Designing a minibinder against bacterial molybdopterin adenylyltransferase

The target is bacterial molybdopterin adenylyltransferase: MSAAPLVGVLTISDRCSRGEAVDTSGPALIELAREKLGARTLPLACVPDEVEQIAARLRAFAAADPAPDLVLTTGGTGLAPRDVTPEATLGVIERRHSGLSELIRRRCYDKTPRAYLSRGEAGTIGRTLVVNLPGSTRGAVESLEALIDILPHAIETLRGEVQDDGRPDAQSRTGKVVRHADTQAKE

The starting binder is: SLEDVDDNAPYSMADPHDPEAELTTEEGARDTVRTLKRLLRRGPGGELKQTALRQFIEGWRRQ

Modelled complex:
């Protein structure tokens, strides 16, 4: 009944951003979001493991018109020296939702105890929910699957928390579809 | 070869949940291929998944 969720995916990988590795996690997450959430999806984006570039891209997603309901990041959540996605995420979110990241780890623990090595975070920028996922394709897919049952409700709740004068305006909520096409790092 | 990965076989016991490890080991690469093949079976095939699978296998072969 409501418009389909709008989902962005951001791959964080030095190697993918330099064209030195093929991104498989981003495409897998896009297709899973389409299948399981009925989502419309923004073009895939990729940035290197740099705090400033990650933060800038997350802000760009949240400032888009229309803004995505959900941005999934993949990569940079482990213990490696260049893994900085959680720090970049914490630097841009307005409200932290650590319970989502805890649920990912709890449900993925049944697959591997290494799920608890993830430092992934989650939170909101305006009406956009950001969720950090692991960089491996298996890990990213299993982590999104771990949230599928609650993400529709989370998105519906965020849509109801409009920044307004107390009344949602149907015209301003049905908005023109405006895309910012500068997210094509893999292009 | 990665082309022959059995998508019904269980994932490797050496779980590559580390964001970087899967892309550098044969076990991690096989789990990546298994994941993509399983997604292709679930519903209408997406060109993104099929293209990513082909490109991953080709990139791995060139190493």
């Amino acid at each position: 009944m409501s418009a389909a969720p709008l989902v962005g995916v951001l791959t964080i990988s030095d190697r993918c951003s330099r064209g030195e590795a093929v991104d498989t996690s981003g495409p897998a997450l896009i297709e899973l979001a389409r299948e399981k959430l009925g989502a419309r999806t923004l073009p895939l984006a990729c940035v290197p493991d740099e705090v400033e570039q990650i933060a800038a891209r997350l802000r760009a997603f949240a400032a888009a018109d229309p803004a995505p309901d959900l941005v999934l990041t993949t990569g940079g959540t482990g213990l490696a020296p260049r893994d900085v996605t959680p720090e970049a995420t914490l630097g841009v979110i307005e409200r932290r939702h650590s319970g989502l990241s805890e649920l990912i780890r709890r449900r993925c623990y049944d697959k591997t105890p290494r799920a608890y090595l993830s430092r992934g975070e989650a939170g909101t920028i305006g009406r956009t929910l950001v969720v950090n996922l692991p960089g491996s394709t298996r890990g990213a897919v299993e982590s999104l699957e771990a949230l599928i049952d609650i993400l529709p409700h989370a998105i519906e709740t965020l849509r109801g928390e409009v920044q307004d004068d107390g009344r949602p305006d149907a015209q301003s909520r049905t908005g023109k579809v405006v895309r910012h096409a500068d997210t094509q790092a893999k292009e | 070869s990665l082309e022959d990965v059995d998508d019904n076989a269980p994932y490797s016991m050496a779980d590559p949940h580390d964001p970087e490890a899967e892309l550098t080991t044969e076990e991690g690469a096989r789990d990546t291929v298994r994941t993509l093949k399983r997604l292709l079976r679930r519903g209408p095939g997406g060109e993104l998944k099929q293209t990513a699978l082909r490109q991953f296998i080709e990139g791995w072969r060139r190493q």

Every structure and binding outcome here is a computed prediction, not a measurement.

The first candidate carries the binder mutation Lys49Leu, which is predicted to strengthen binding greatly. Lys49, in helix 3, lies against target Glu31, whereas leucine also reaches Pro27 and Ala28 on the same target helix. A branched hydrocarbon probably suits this small nonpolar patch better than a charged chain. Elsewhere, binder Asp15 and Pro16 gain contacts, while binder His17 leaves target Thr112 and binder Arg42 loses its salt bridge to target Glu145. Leu49 is carried forward.

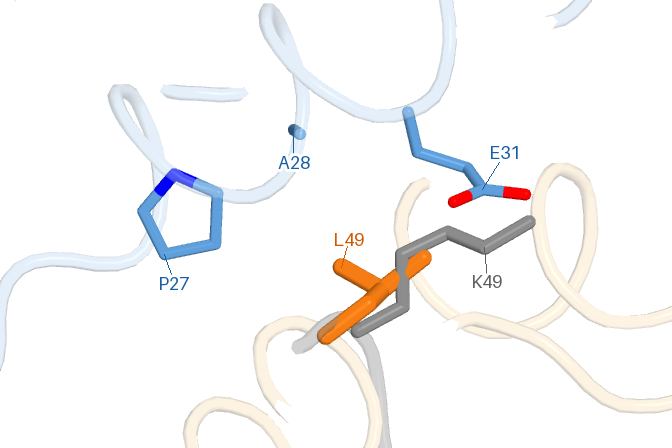
Lys49Leu beside target Pro27, Ala28 and Glu31, with the old side chain gray, the new one orange and target residues blue. Only one of the repeated predictions is pictured each time, with dashes for its possible hydrogen bonds; the text goes by what most predictions agree on, which may be fewer bonds.

Pro16Thr, in the binder's long N-terminal loop, leaves computed binding about level. Proline rests on target Thr112 and Arg138, and its backbone hydrogen-bonds to target Ser136 and Gly139. Threonine trades these for a backbone hydrogen bond to target Arg114. Binder His17 and Pro19 find new contacts, which may offset the loss. Proline stays.

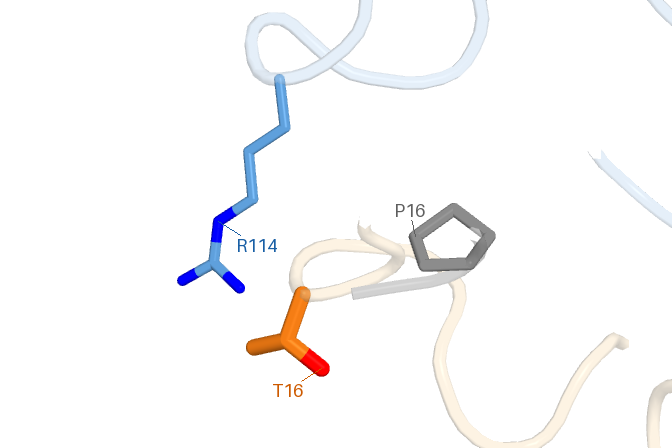
Pro16Thr near target Arg114, with the old binder laid onto the new pose.

With Leu36Asp, computed binding goes down sharply. Leu36, in helix 2, sits against target Thr24 and Thr137, and with aspartate there the binder cannot be placed reliably. The likely cost is stripping water from a carboxylate at a site suited to hydrocarbon. The mutation is dropped.

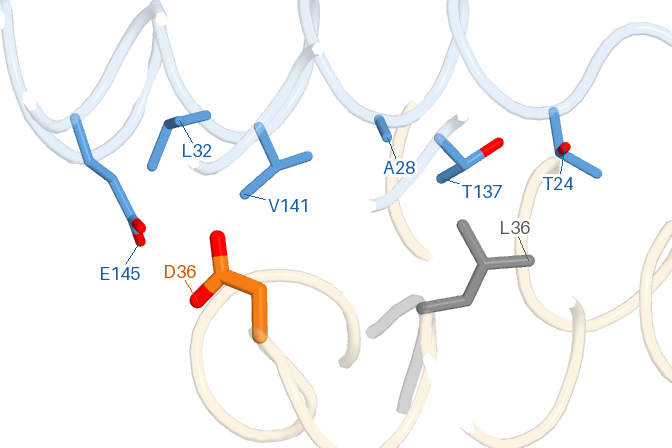
Leu36Asp laid onto the earlier pose, among target residues including Thr24, Thr137 and Val141.

Gly59Trp scores about the same as the best design so far. Glycine, in helix 3, has no lasting contact with the target. Tryptophan covers target Glu20, Ala21 and Val22 and hydrogen-bonds to the backbone of that glutamate, while binder Asp15 and Arg42 gain salt bridges. The added contacts bring no clear benefit, so this candidate is set aside.

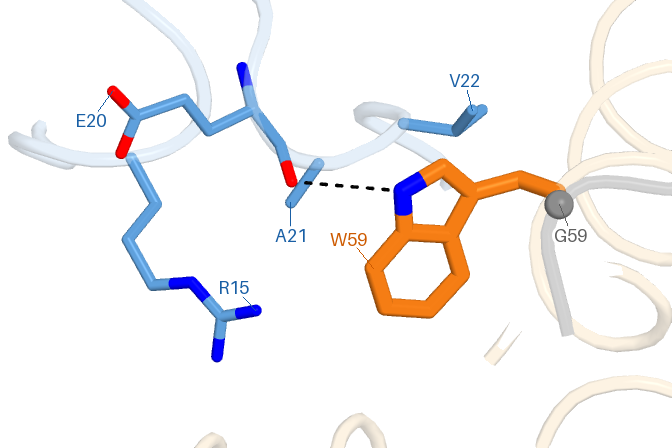
Gly59Trp with target Arg15, Glu20, Ala21 and Val22.

The modelled interface deteriorates with Asp31Ala/Arg38Glu/Leu39His, all in helix 2. Salt bridges from binder Asp31 to target Arg138 and from binder Arg38 to target Glu145 disappear. Binder Leu39 touches target Ala28 and Leu32, but histidine keeps only the latter, and the whole binder shifts. Lost charge pairing and poorer nonpolar packing could both contribute, though no single mutation can be blamed. None is kept.

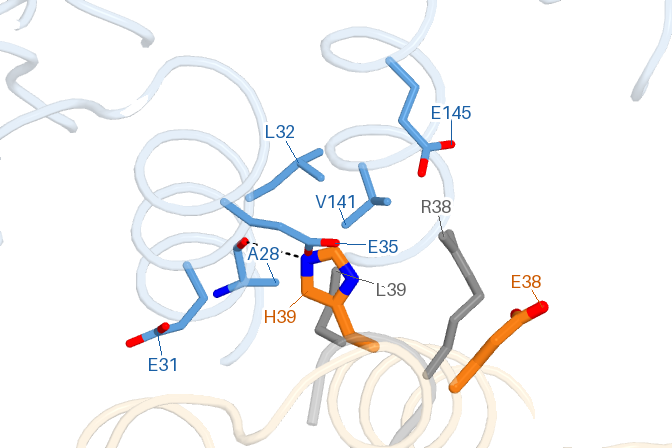
Leu39His and Arg38Glu near target residues including Ala28, Leu32 and Glu145.

Pro16Ile/Glu22Val/Leu36Lys is a far poorer predicted binder, with no dependable placement on the target. It replaces the loop proline, puts a charge at binder position 36, and removes a helix 1 glutamate that touches target Ser136 and hydrogen-bonds to the backbone of target Thr137. Valine's side chain cannot make that bond. The result fits the idea that position 36 resists either charge, but the effects cannot be separated, and all three mutations are dropped.

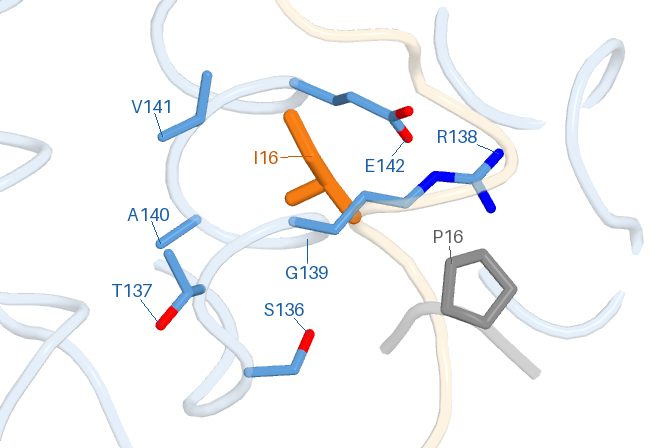
Pro16Ile laid onto the earlier pose, beside target Ser136 through Glu142.

Asp15Ser makes little difference to predicted binding. The binder's loop aspartate leans on target Arg114, while serine has no consistent partner. The neighbouring Pro16 and His17 rearrange, making backbone hydrogen bonds to target Arg114 and Thr112 respectively, so this loop seems to have several comparable ways to settle. Aspartate stays.

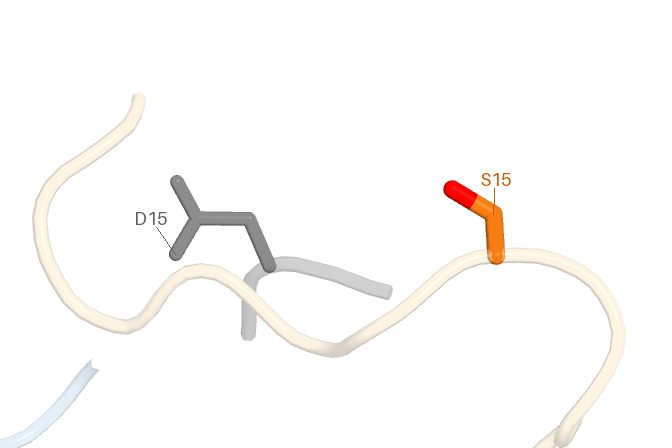
Asp15Ser, with the old binder laid onto the new pose and no target residue close enough to draw.

Tyr11Asp/Glu22His/Thr32Phe is predicted to weaken binding severely. Beforehand, binder Tyr11 lies against target Arg138, binder Glu22 bonds to the backbone of target Thr137, and binder Thr32 fits against target Thr24 and Thr137. Afterwards the binder's position is uncertain. Phenylalanine may be too bulky, or the lost ring or carboxylate may matter more. The candidate is discarded.

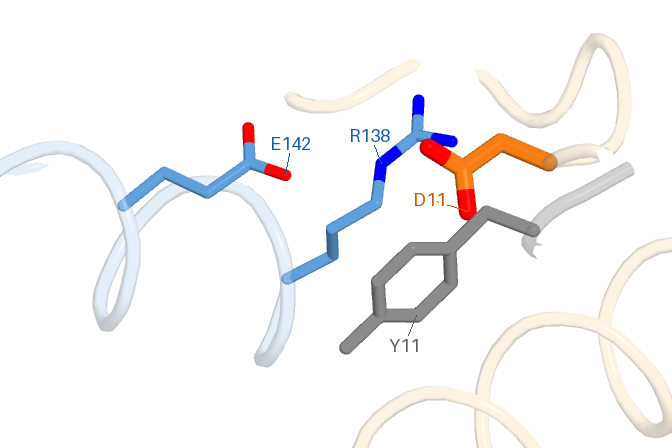
Tyr11Asp with target Arg138 and Glu142.

Computed binding holds steady with Arg42Trp. The helix 2 arginine sits near target Lys36, a like charge. Tryptophan removes that pairing but only grazes target Glu35 and Lys36, so its large ring apparently finds little to hold. Arginine remains.

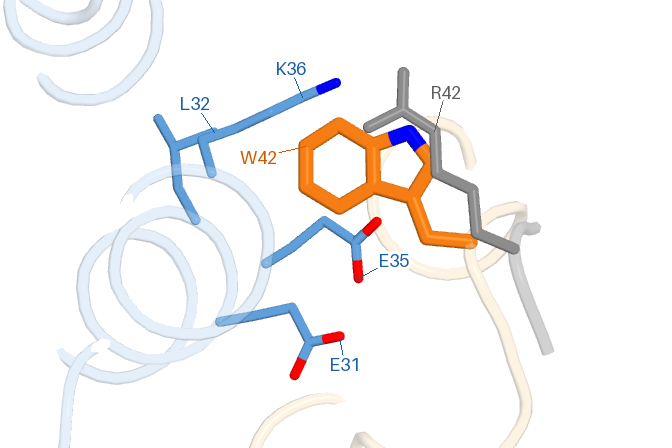
Arg42Trp beside target Glu31, Leu32, Glu35 and Lys36.

Met13Asp, in the long loop, scores above the best design so far. Methionine only brushes target Arg138, aspartate only brushes target Arg114, and binder Asp31 loses its salt bridge to target Arg138. These contacts do not explain the gain, although an added negative charge may suit a region with two target arginines. Asp13 is carried forward alongside Leu49.

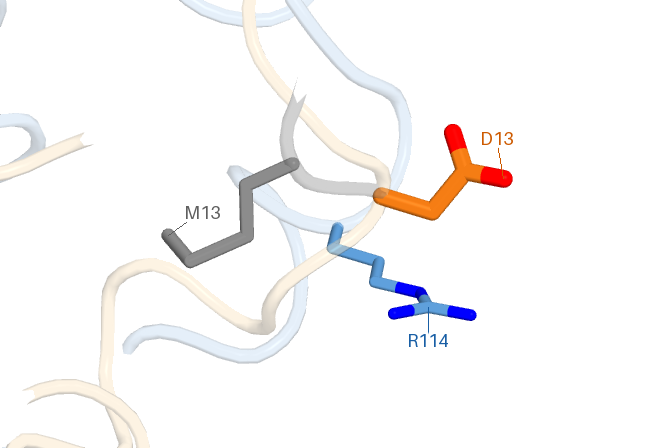
Met13Asp near target Arg114.

His17Tyr leaves predicted binding essentially unchanged. The loop histidine contacts target Ala115 and Pro134, and the larger tyrosine ring extends to target Thr112 and Gly139 as well. Wider coverage is not enough here, and the best design so far keeps histidine.

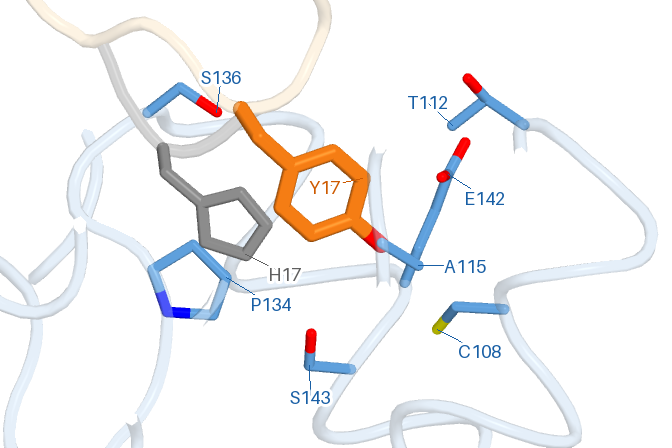
His17Tyr among target residues including Thr112, Ala115 and Pro134.

Arg42Met scores level with the best design so far. Arginine, now resting on target Glu35 and still near target Lys36, gives way to a flexible, uncharged chain that lies on target Leu32 and Lys36. As with tryptophan, removing the charge brings no clear gain, suggesting a tolerant position. The mutation is not adopted.

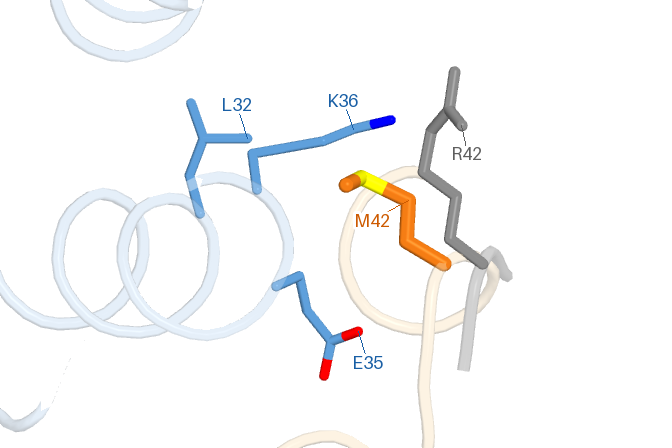
Arg42Met with target Leu32, Glu35 and Lys36.

With His17Tyr/Gly46Ser/Gly59Trp, the modelled interface improves. Binder Tyr17 keeps histidine's contacts and adds target Cys108, Thr112 and Gly139. Binder Ser46, in the loop before helix 3, retains glycine's backbone hydrogen bond to target Glu31 and also bonds to it through its hydroxyl. Binder Trp59 reaches target Ala21, Val22 and the Glu20 backbone, which glycine does not engage. Each aromatic mutation is neutral alone (Gly59Trp on an earlier design), and serine is untested alone, so the gain could come from serine or from small effects adding up. All three are carried forward.

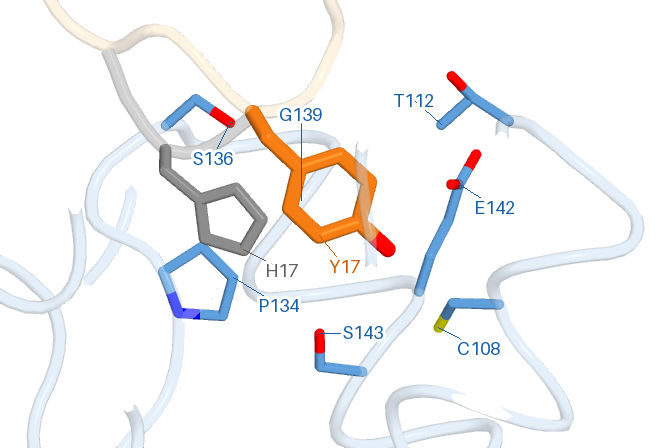
His17Tyr among target residues including Cys108, Thr112, Pro134 and Gly139.

Ser12Trp/Pro44Lys/Gly45Arg scores far below the best design so far. Binder Ser12 skims target Arg138, and tryptophan finds no stable contact. Binder Pro44 rests on target Glu31 and Glu35, whereas lysine hardly reaches the former. Arginine loses the backbone hydrogen bond from binder Gly45 to target Glu31. Proline restricts a backbone and glycine permits unusual turns, so replacing both may distort this loop, though the tryptophan could share the blame. None is retained.

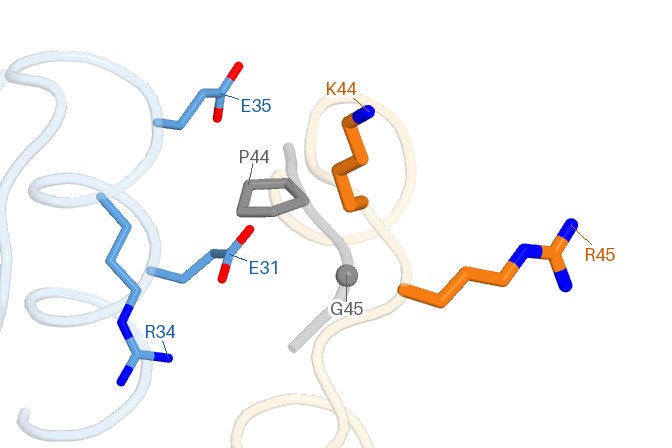
Pro44Lys and Gly45Arg beside target Glu31, Arg34 and Glu35.

Pro19Ala, in helix 1, has no clear effect on computed binding. Both residues touch target Gly135, so a methyl group seems sufficient. Binder Tyr17 gains contact with target Arg114, while binder Pro16 loses its backbone hydrogen bond to target Gly139. Proline is kept.

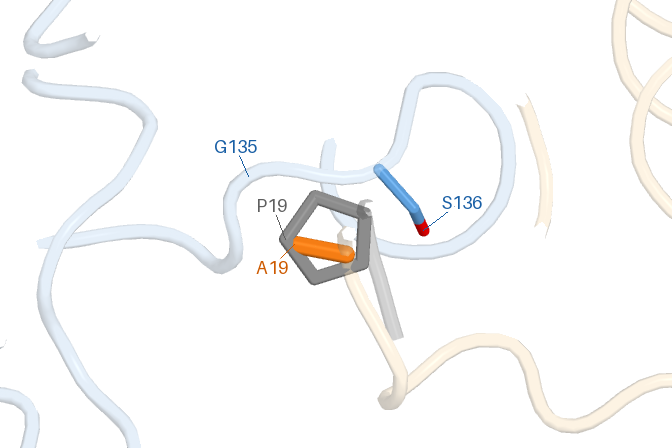
Pro19Ala with target Gly135 and Ser136.

The best design overall is Met13Asp/His17Tyr/Gly46Ser/Lys49Leu/Gly59Trp, a far better predicted binder than the start, with a confidently modelled interface: SLEDVDDNAPYSDADPYDPEAELTTEEGARDTVRTLKRLLRRGPGSELLQTALRQFIEWWRRQ

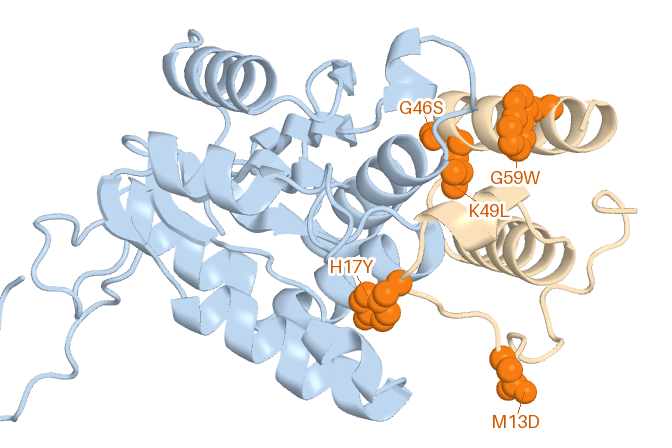
The final complex, with the target pale blue, the binder pale orange and side chains that differ from the start as orange spheres.

Against this target, the predictions favor nonpolar binder side chains along the stretch from target Thr24 to Leu32. The clearest cases are binder Leu49, on target Pro27 and Glu31, and binder Leu36, on target Thr24. They also favor aspartate at binder position 13, near target Arg114. As a set, they favor aromatic rings at binder positions 17 and 59, lying on target loops, with a serine at 46 that hydrogen-bonds to target Glu31.

The main thing to avoid is charge at binder position 36, particularly aspartate. Evidence from combined mutations also argues for keeping the binder's Pro44 and Gly45 turn, its hydrogen-bonding Glu22 and compact Thr32 by target Thr137, and its Tyr11, Asp31, Arg38 and Leu39. Binder positions 15, 16, 19 and 42 tolerate the single mutations tried, with no predicted gain.